# A nanobody against an ATP-cone domain

The starting design is a 126-residue nanobody set against a mostly helical face of its target, an ATP-cone domain-containing protein.

Target sequence: MVKFMARQGGLIDFDVNQIIQSIMAAQEAVEMSSFDQALQIAMIVQGKYLHQLVVTPHEIDEEVEDLLMELNPKVARAYITRRVTKLVTQDLQNAAGNQ

Starting nanobody: EVQLVESGGGVVQPGGSLRLSCAASGFTISSDEMYWYRQAAGIERELIASINPDGTTYYVDSVKGRFTISRDNSENTMYLQMNSLRAEDTGLYYCAKLDPSRRGGRIRSLRSLFVWGQGTLVTVSS

Structure prediction before any mutation:
Amino acid sequence: MVKFMARQGGLIDFDVNQIIQSIMAAQEAVEMSSFDQALQIAMIVQGKYLHQLVVTPHEIDEEVEDLLMELNPKVARAYITRRVTKLVTQDLQNAAGNQ
Amino acid sequence: EVQLVESGGGVVQPGGSLRLSCAASGFTISSDEMYWYRQAAGIERELIASINPDGTTYYVDSVKGRFTISRDNSENTMYLQMNSLRAEDTGLYYCAKLDPSRRGGRIRSLRSLFVWGQGTLVTVSS
């Protein structure tokens, strides 16, 4: 079974639905929702990493961003922005000791 | 050589059924994720369904509940059972797999990532 490396360094089971949801969130941010396109991109990413034991968030994000940039650059930019925003928010919460 | 050959297309009335086949050679069909795409006239090919090696299936919303993807590993063949067919299902139907030899470069189009069959025509008309 393909494993997904969590951003905090742990391993979890690969869940292609999380990829679909991440793409759809980016689509919604620019009012271009399409489950079918999100599914297509997620299925290509799943197929690419099918035989790799562990896949990292970086590998997933880079592939999604490349596919989106070819298909819908506006959604691609939203995806990148949301990813960066989440990382900055986590860094600020960790630095503030917000446990 | 990796080859995919679709068959089973034809002319059918709305509400009818067809079963498409995708005969694979040059690889074991159960070892890779396999895809069905369709193409209506003047439109880019669109994903409709996929099946991964563990048998998990995925469908786009427009075919969910009407189409069923399956495979017979002993015949190295994938199937698409299409029920409750509608006029908008008319088009060329392709099976596909990702081509690992084409992953190392810049993506120019989604079509270039796949090995395709020749397509089989489905016409739904009254």

Numbering is sequential along each chain, with no antibody scheme. CDR1 lies by target Q46, G47 and H51, while CDR2 covers V16, L39, M43 and L50. CDR3 reaches target I44, K48, L67 and L71, and the framework meets F35, D36, L39 and Q40.

All structures and binding changes here are computed predictions, not measurements. Each design is compared with the reference, the best design up to that point.

## The target loop and the I44 patch

D32L replaces a CDR1 aspartate that hydrogen-bonds to H51 in a target loop. For this variant, predicted affinity declines sharply. No reliable pose emerges, plausibly because a leucine side chain cannot make that bond.

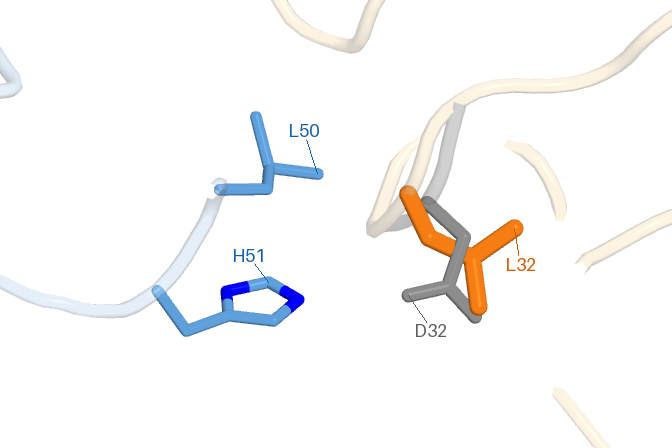
D32L overlaid on the reference pose, with the old side chain gray, the new one orange, and target L50 and H51 blue. Here and below, any dashes link polar atoms that lie close in one sampled model; a bond that most other predictions lack is treated as absent in the text.

Let's talk about L110I, where the CDR3 leucine rests against target Q40, I44, L67 and L71. It helps predicted binding and becomes the reference. Isoleucine gives up Q40 but keeps the three hydrophobic partners, so its branching may suit this patch better.

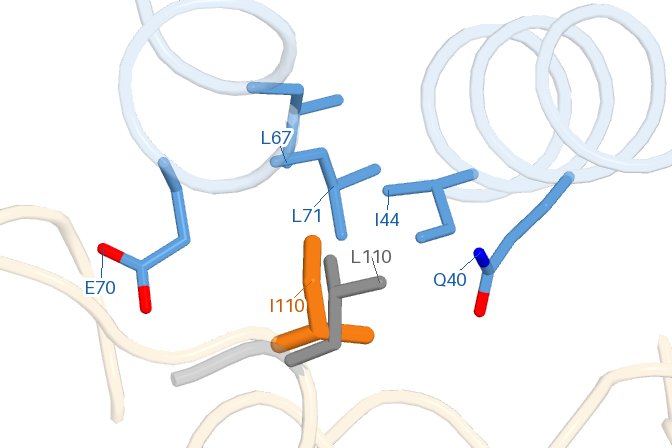
L110I among target Q40, I44, L67, E70 and L71.

P53I/R108Y changes a CDR2 proline lying against target L50 and a CDR3 arginine grazing target E63, D66 and E70. The pair is predicted to be very unfavorable for binding, and its placement is uncertain. Removing a positive charge beside three acids may matter, but either substitution could be responsible.

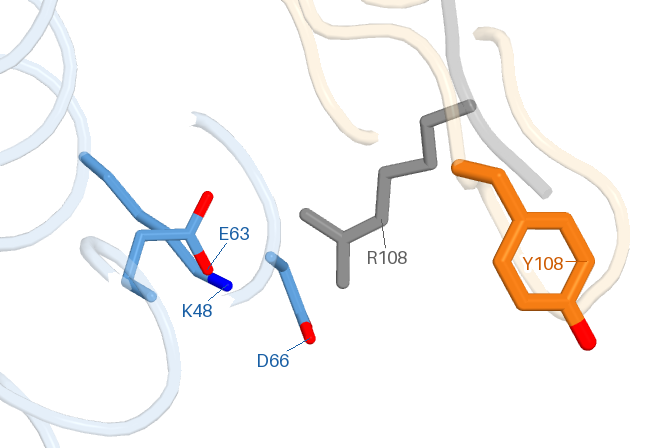
R108Y on the reference pose, near target K48, E63 and D66.

F114P replaces the CDR3 ring that sits on target I44. Predicted affinity stands far below that of the reference, with no dependable pose. Proline probably covers less of I44 and may also distort the loop.

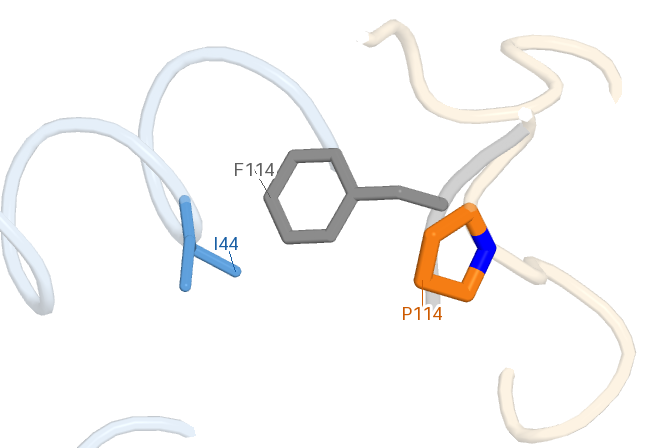
F114P on the reference pose, beside target I44.

P53N/P100E alters the proline on target L50 and a CDR3 proline with no consistent partner. I'd call it a predicted winner for binding, and both substitutions join the reference. N53 still meets L50, while E100 only brushes target H51. These contacts explain little; removing either proline might let its loop settle more comfortably.

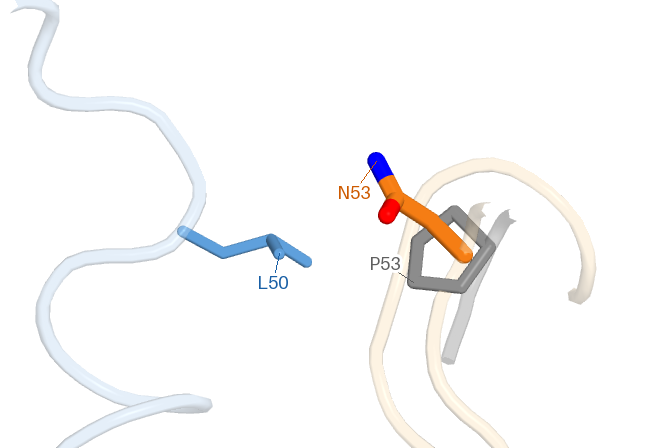
P53N beside target L50.

S109T/I110Y changes two CDR3 neighbors: a serine skimming target E70 and the isoleucine on I44, L67 and L71. Modelled affinity falls steeply, leaving no trustworthy pose. Tyrosine may be too bulky for the patch, though the threonine's effect is not separated out.

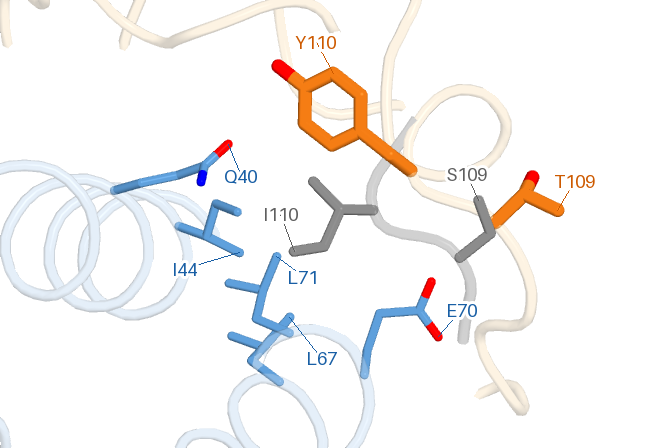
S109T/I110Y on the reference pose, with target Q40, I44, L67, E70 and L71.

## Around M43 and Q46, and along the acidic edge

Consider Y58H/S109D. In CDR2, Y58 lies against target V16 and M43 and hydrogen-bonds to Q46, while S109 just reaches target E70. The pair hurts predicted binding. H58 contacts L39 and M43 without the V16 contact or Q46 bond, and D109 puts a negative charge near E70. Either could account for the loss.

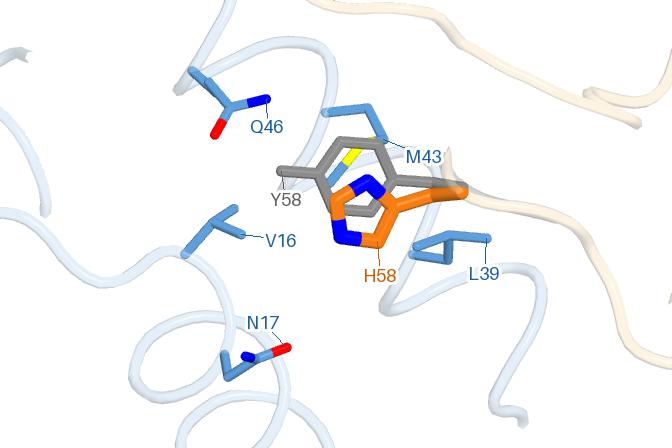
Y58H with target V16, N17, L39, M43 and Q46.

R108D reverses the charge of a CDR3 residue in light contact with target E70. It is strongly unfavorable for predicted binding, and no pose is convincing. Repulsion from the target's E63, D66 and E70 is a likely cause, since charges interact without close packing.

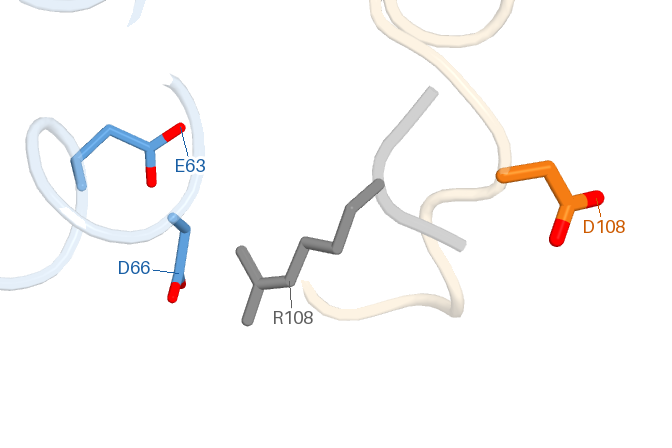
R108D on the reference pose, near target E63 and D66.

N52L replaces a CDR2 asparagine that grazes target Q46 and L50. Predicted affinity stands about level with that of the reference, which is retained. Leucine lies more closely against both residues, while binder E33 trades its packing against Q46 for a hydrogen bond to the target G47 backbone. The gains and losses may cancel.

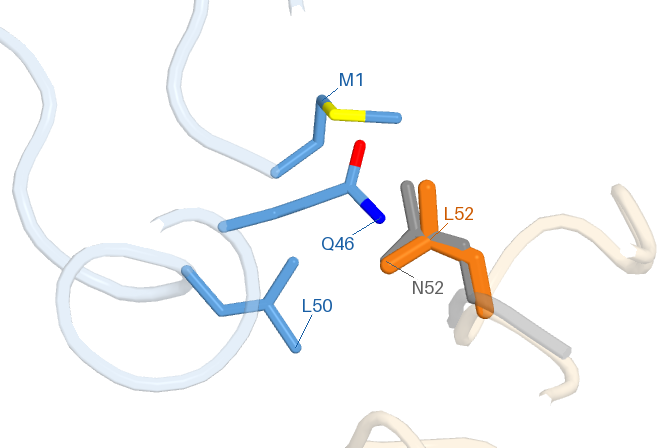
N52L with target M1, Q46 and L50.

R108H returns to the arginine at the fringe of target E70. I'd call it neutral for predicted binding, and the reference stays. Histidine touches E70 just as lightly. Because it is mostly uncharged, avoiding a negative charge here seems more important than keeping a positive one.

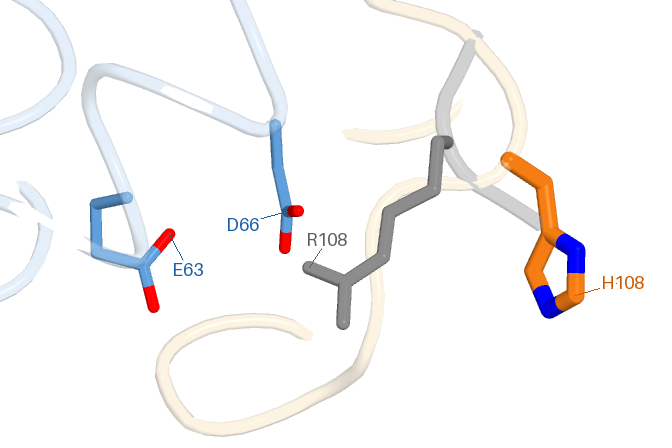
R108H near target E63 and D66.

## CDR3 against I44 and K48

F114N puts a small amide in place of the ring on target I44. For this variant, computed affinity drops greatly and the pose is unresolved. Asparagine lacks proline's backbone restriction, so lost hydrophobic contact is a plausible explanation for both.

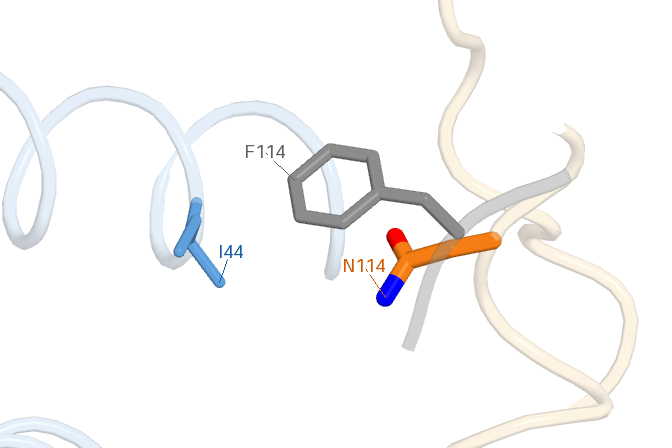
F114N on the reference pose, beside target I44.

Now take N52S/I110S. Binder N52 brushes target Q46 and L50, and I110 nestles against I44, L67 and L71. The pair badly hurts predicted binding, with no reliable placement. Serine at 110 probably leaves the hydrophobic patch uncovered, although N52S may contribute.

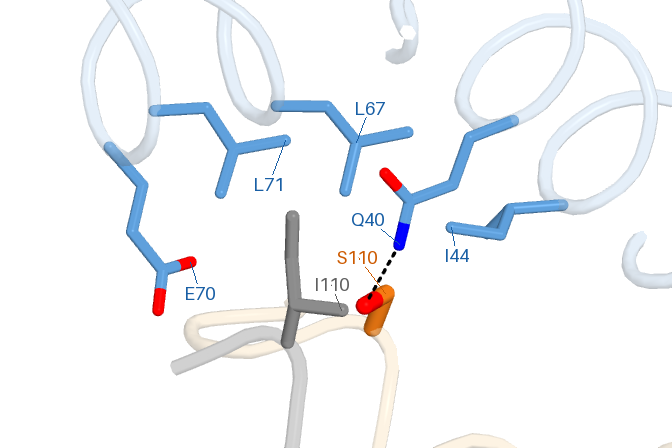
I110S with target Q40, I44, L67, E70 and L71.

F114L swaps the ring on target I44 for an aliphatic side chain. It is highly unfavorable for modelled binding and yields no dependable pose. Hydrophobicity alone seems insufficient: phenylalanine's size or flat shape may be needed to cover I44 or support CDR3.

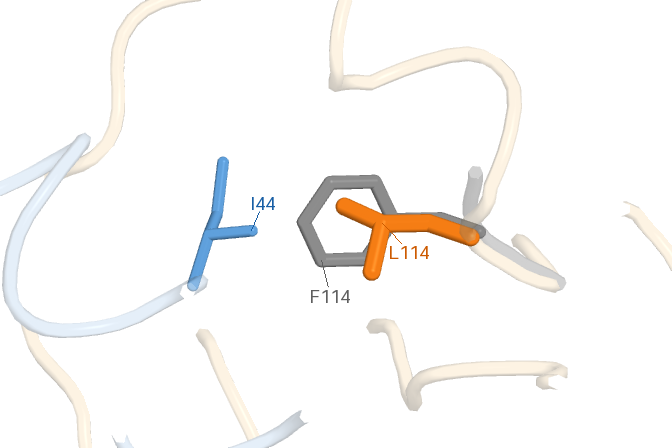
F114L on the reference pose, beside target I44.

Y58H/I110L changes the tyrosine contacting target V16, M43 and Q46 and the isoleucine on I44, L67 and L71. Predicted affinity stands below that of the reference. H58 again meets L39 and M43, and L110 misses L67. Elsewhere, binder R103 gains a hydrogen bond to the target K48 backbone, while binder E33 and L47 lose packing against Q46 and M43, respectively. The result fits the earlier preference for isoleucine, but does not isolate Y58H.

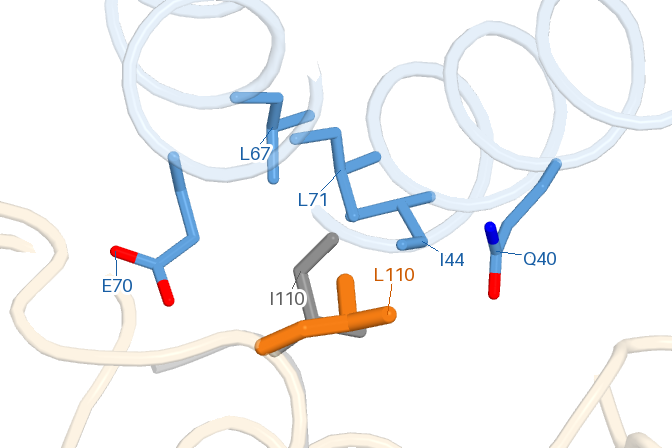
I110L among target Q40, I44, L67, E70 and L71.

R103L replaces a CDR3 arginine that only skims target K48. I'd call it a heavy loser for predicted binding, with no credible pose. So faint a contact does not explain the loss; arginine's charge or hydrogen bonding may help position the loop.

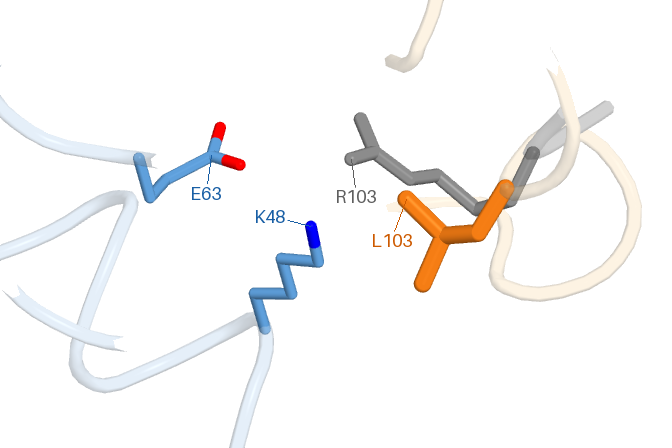
R103L on the reference pose, near target K48 and E63.

## CDR1 and the helix from M43 to G47

E33Q/N52L changes the CDR1 glutamate that hydrogen-bonds to target Q46 and lies against Q46 and G47, along with the asparagine grazing Q46 and L50. Predicted affinity improves, and this design becomes the reference. Q33 hydrogen-bonds to the target backbone at M43 and G47, L52 rests on Q46, and binder Y58 loses its bond to Q46. Since N52L alone is neutral, E33Q probably drives the gain, at least alongside L52. Its amide can donate hydrogen bonds to backbone carbonyls, which a carboxylate cannot.

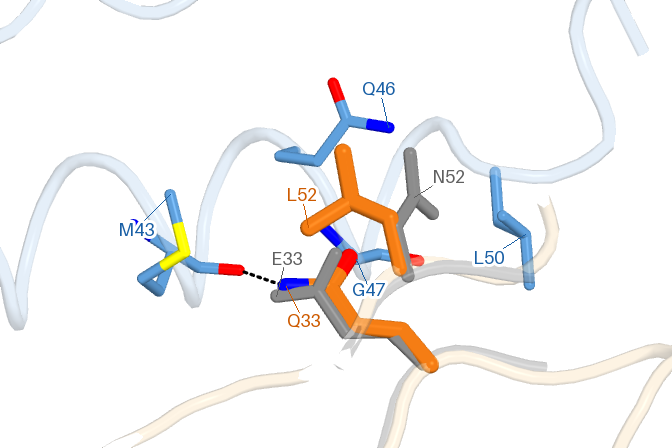
E33Q/N52L with target M43, Q46, G47 and L50.

Let's turn to Q33N/S50Y, which shortens the glutamine bonded to target M43 and G47 and enlarges a CDR2 serine lying against M43. It severely hurts predicted binding, and the pose is uncertain. Asparagine may fall short of the backbone, tyrosine may crowd M43, or both.

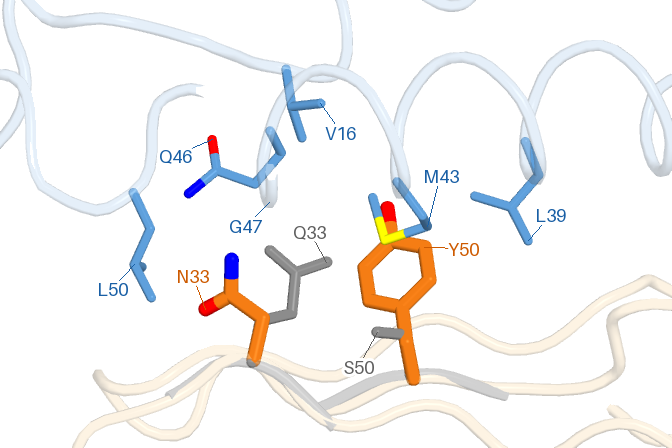
Q33N/S50Y on the reference pose, with target V16, L39, M43, Q46, G47 and L50.

S31E/Q33N pairs the same shortening with a change to a CDR1 serine now lightly touching target L50 and H51. It is very unfavorable for predicted binding and has no reliable pose. Suspicion falls on Q33N, shared with the previous design, although it is never tested alone.

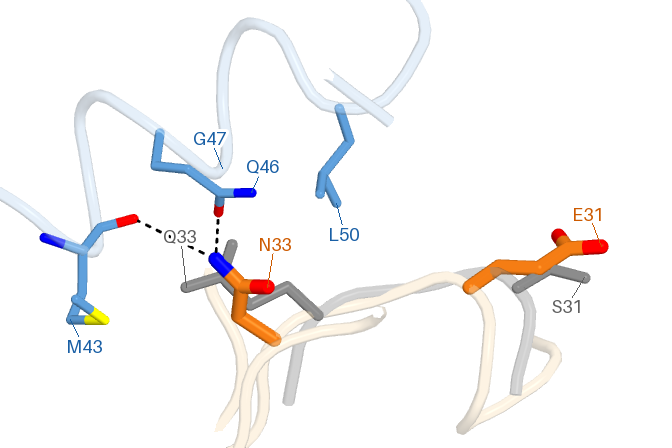
S31E/Q33N with target M43, Q46, G47 and L50.

Q33E/R103L changes two binder residues that now hydrogen-bond to the target backbone, Q33 at M43 and G47, and R103 at G47. Expected affinity stands far below that of the reference, without a convincing pose. Neither new side chain would normally donate those bonds, and the earlier result for R103L suggests it could explain much of the loss.

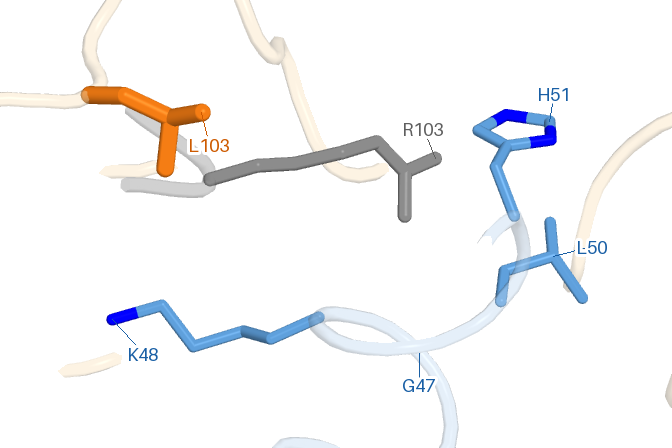
R103L on the reference pose, near target G47, K48, L50 and H51.

## The whole interface

The best design overall carries E33Q/N52L/P53N/P100E/L110I. Its predicted binding is far better than that of the starting design, and its interface is modelled with confidence.

Final nanobody: EVQLVESGGGVVQPGGSLRLSCAASGFTISSDQMYWYRQAAGIERELIASILNDGTTYYVDSVKGRFTISRDNSENTMYLQMNSLRAEDTGLYYCAKLDESRRGGRIRSIRSLFVWGQGTLVTVSS

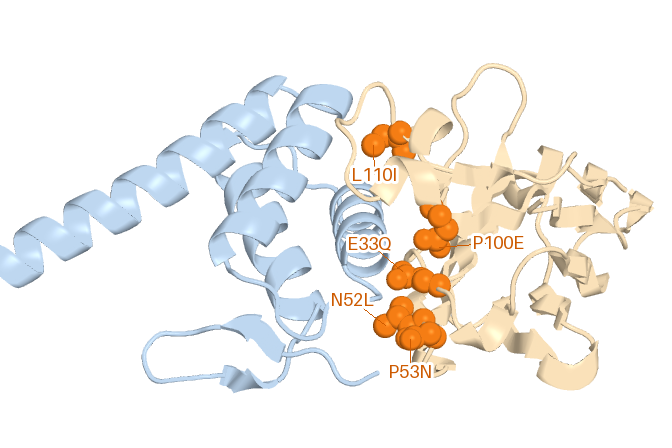
The final complex, with the target pale blue, the binder pale orange and the side chains that differ from the start as orange spheres.

The predictions favor a binder that covers the target's I44, L67 and L71 patch with well-fitted hydrophobic side chains. Isoleucine is preferred to leucine at binder position 110, and phenylalanine at 114 is far ahead of leucine, asparagine or proline. They also favor hydrogen-bond donors that reach the target backbone around M43 and G47: glutamine at 33 and arginine at 103. Binder Y35, Y37 and L47 add contacts around target Q40 and M43, though they are never varied.

Aspartate at 32 is worth keeping, as is probably tyrosine at 58. Asparagine at 53 and glutamate at 100 are supported only as a pair. There is some freedom at 52, which accepts asparagine or leucine, and at 108, which accepts arginine or histidine.

The predictions argue against leucine at 32 or 103, and against a negative charge at 108, facing the target's acidic edge. Less certainly, because the evidence comes from paired substitutions, they disfavor asparagine at 33, tyrosine at 50, aspartate at 109, and either tyrosine or serine at 110.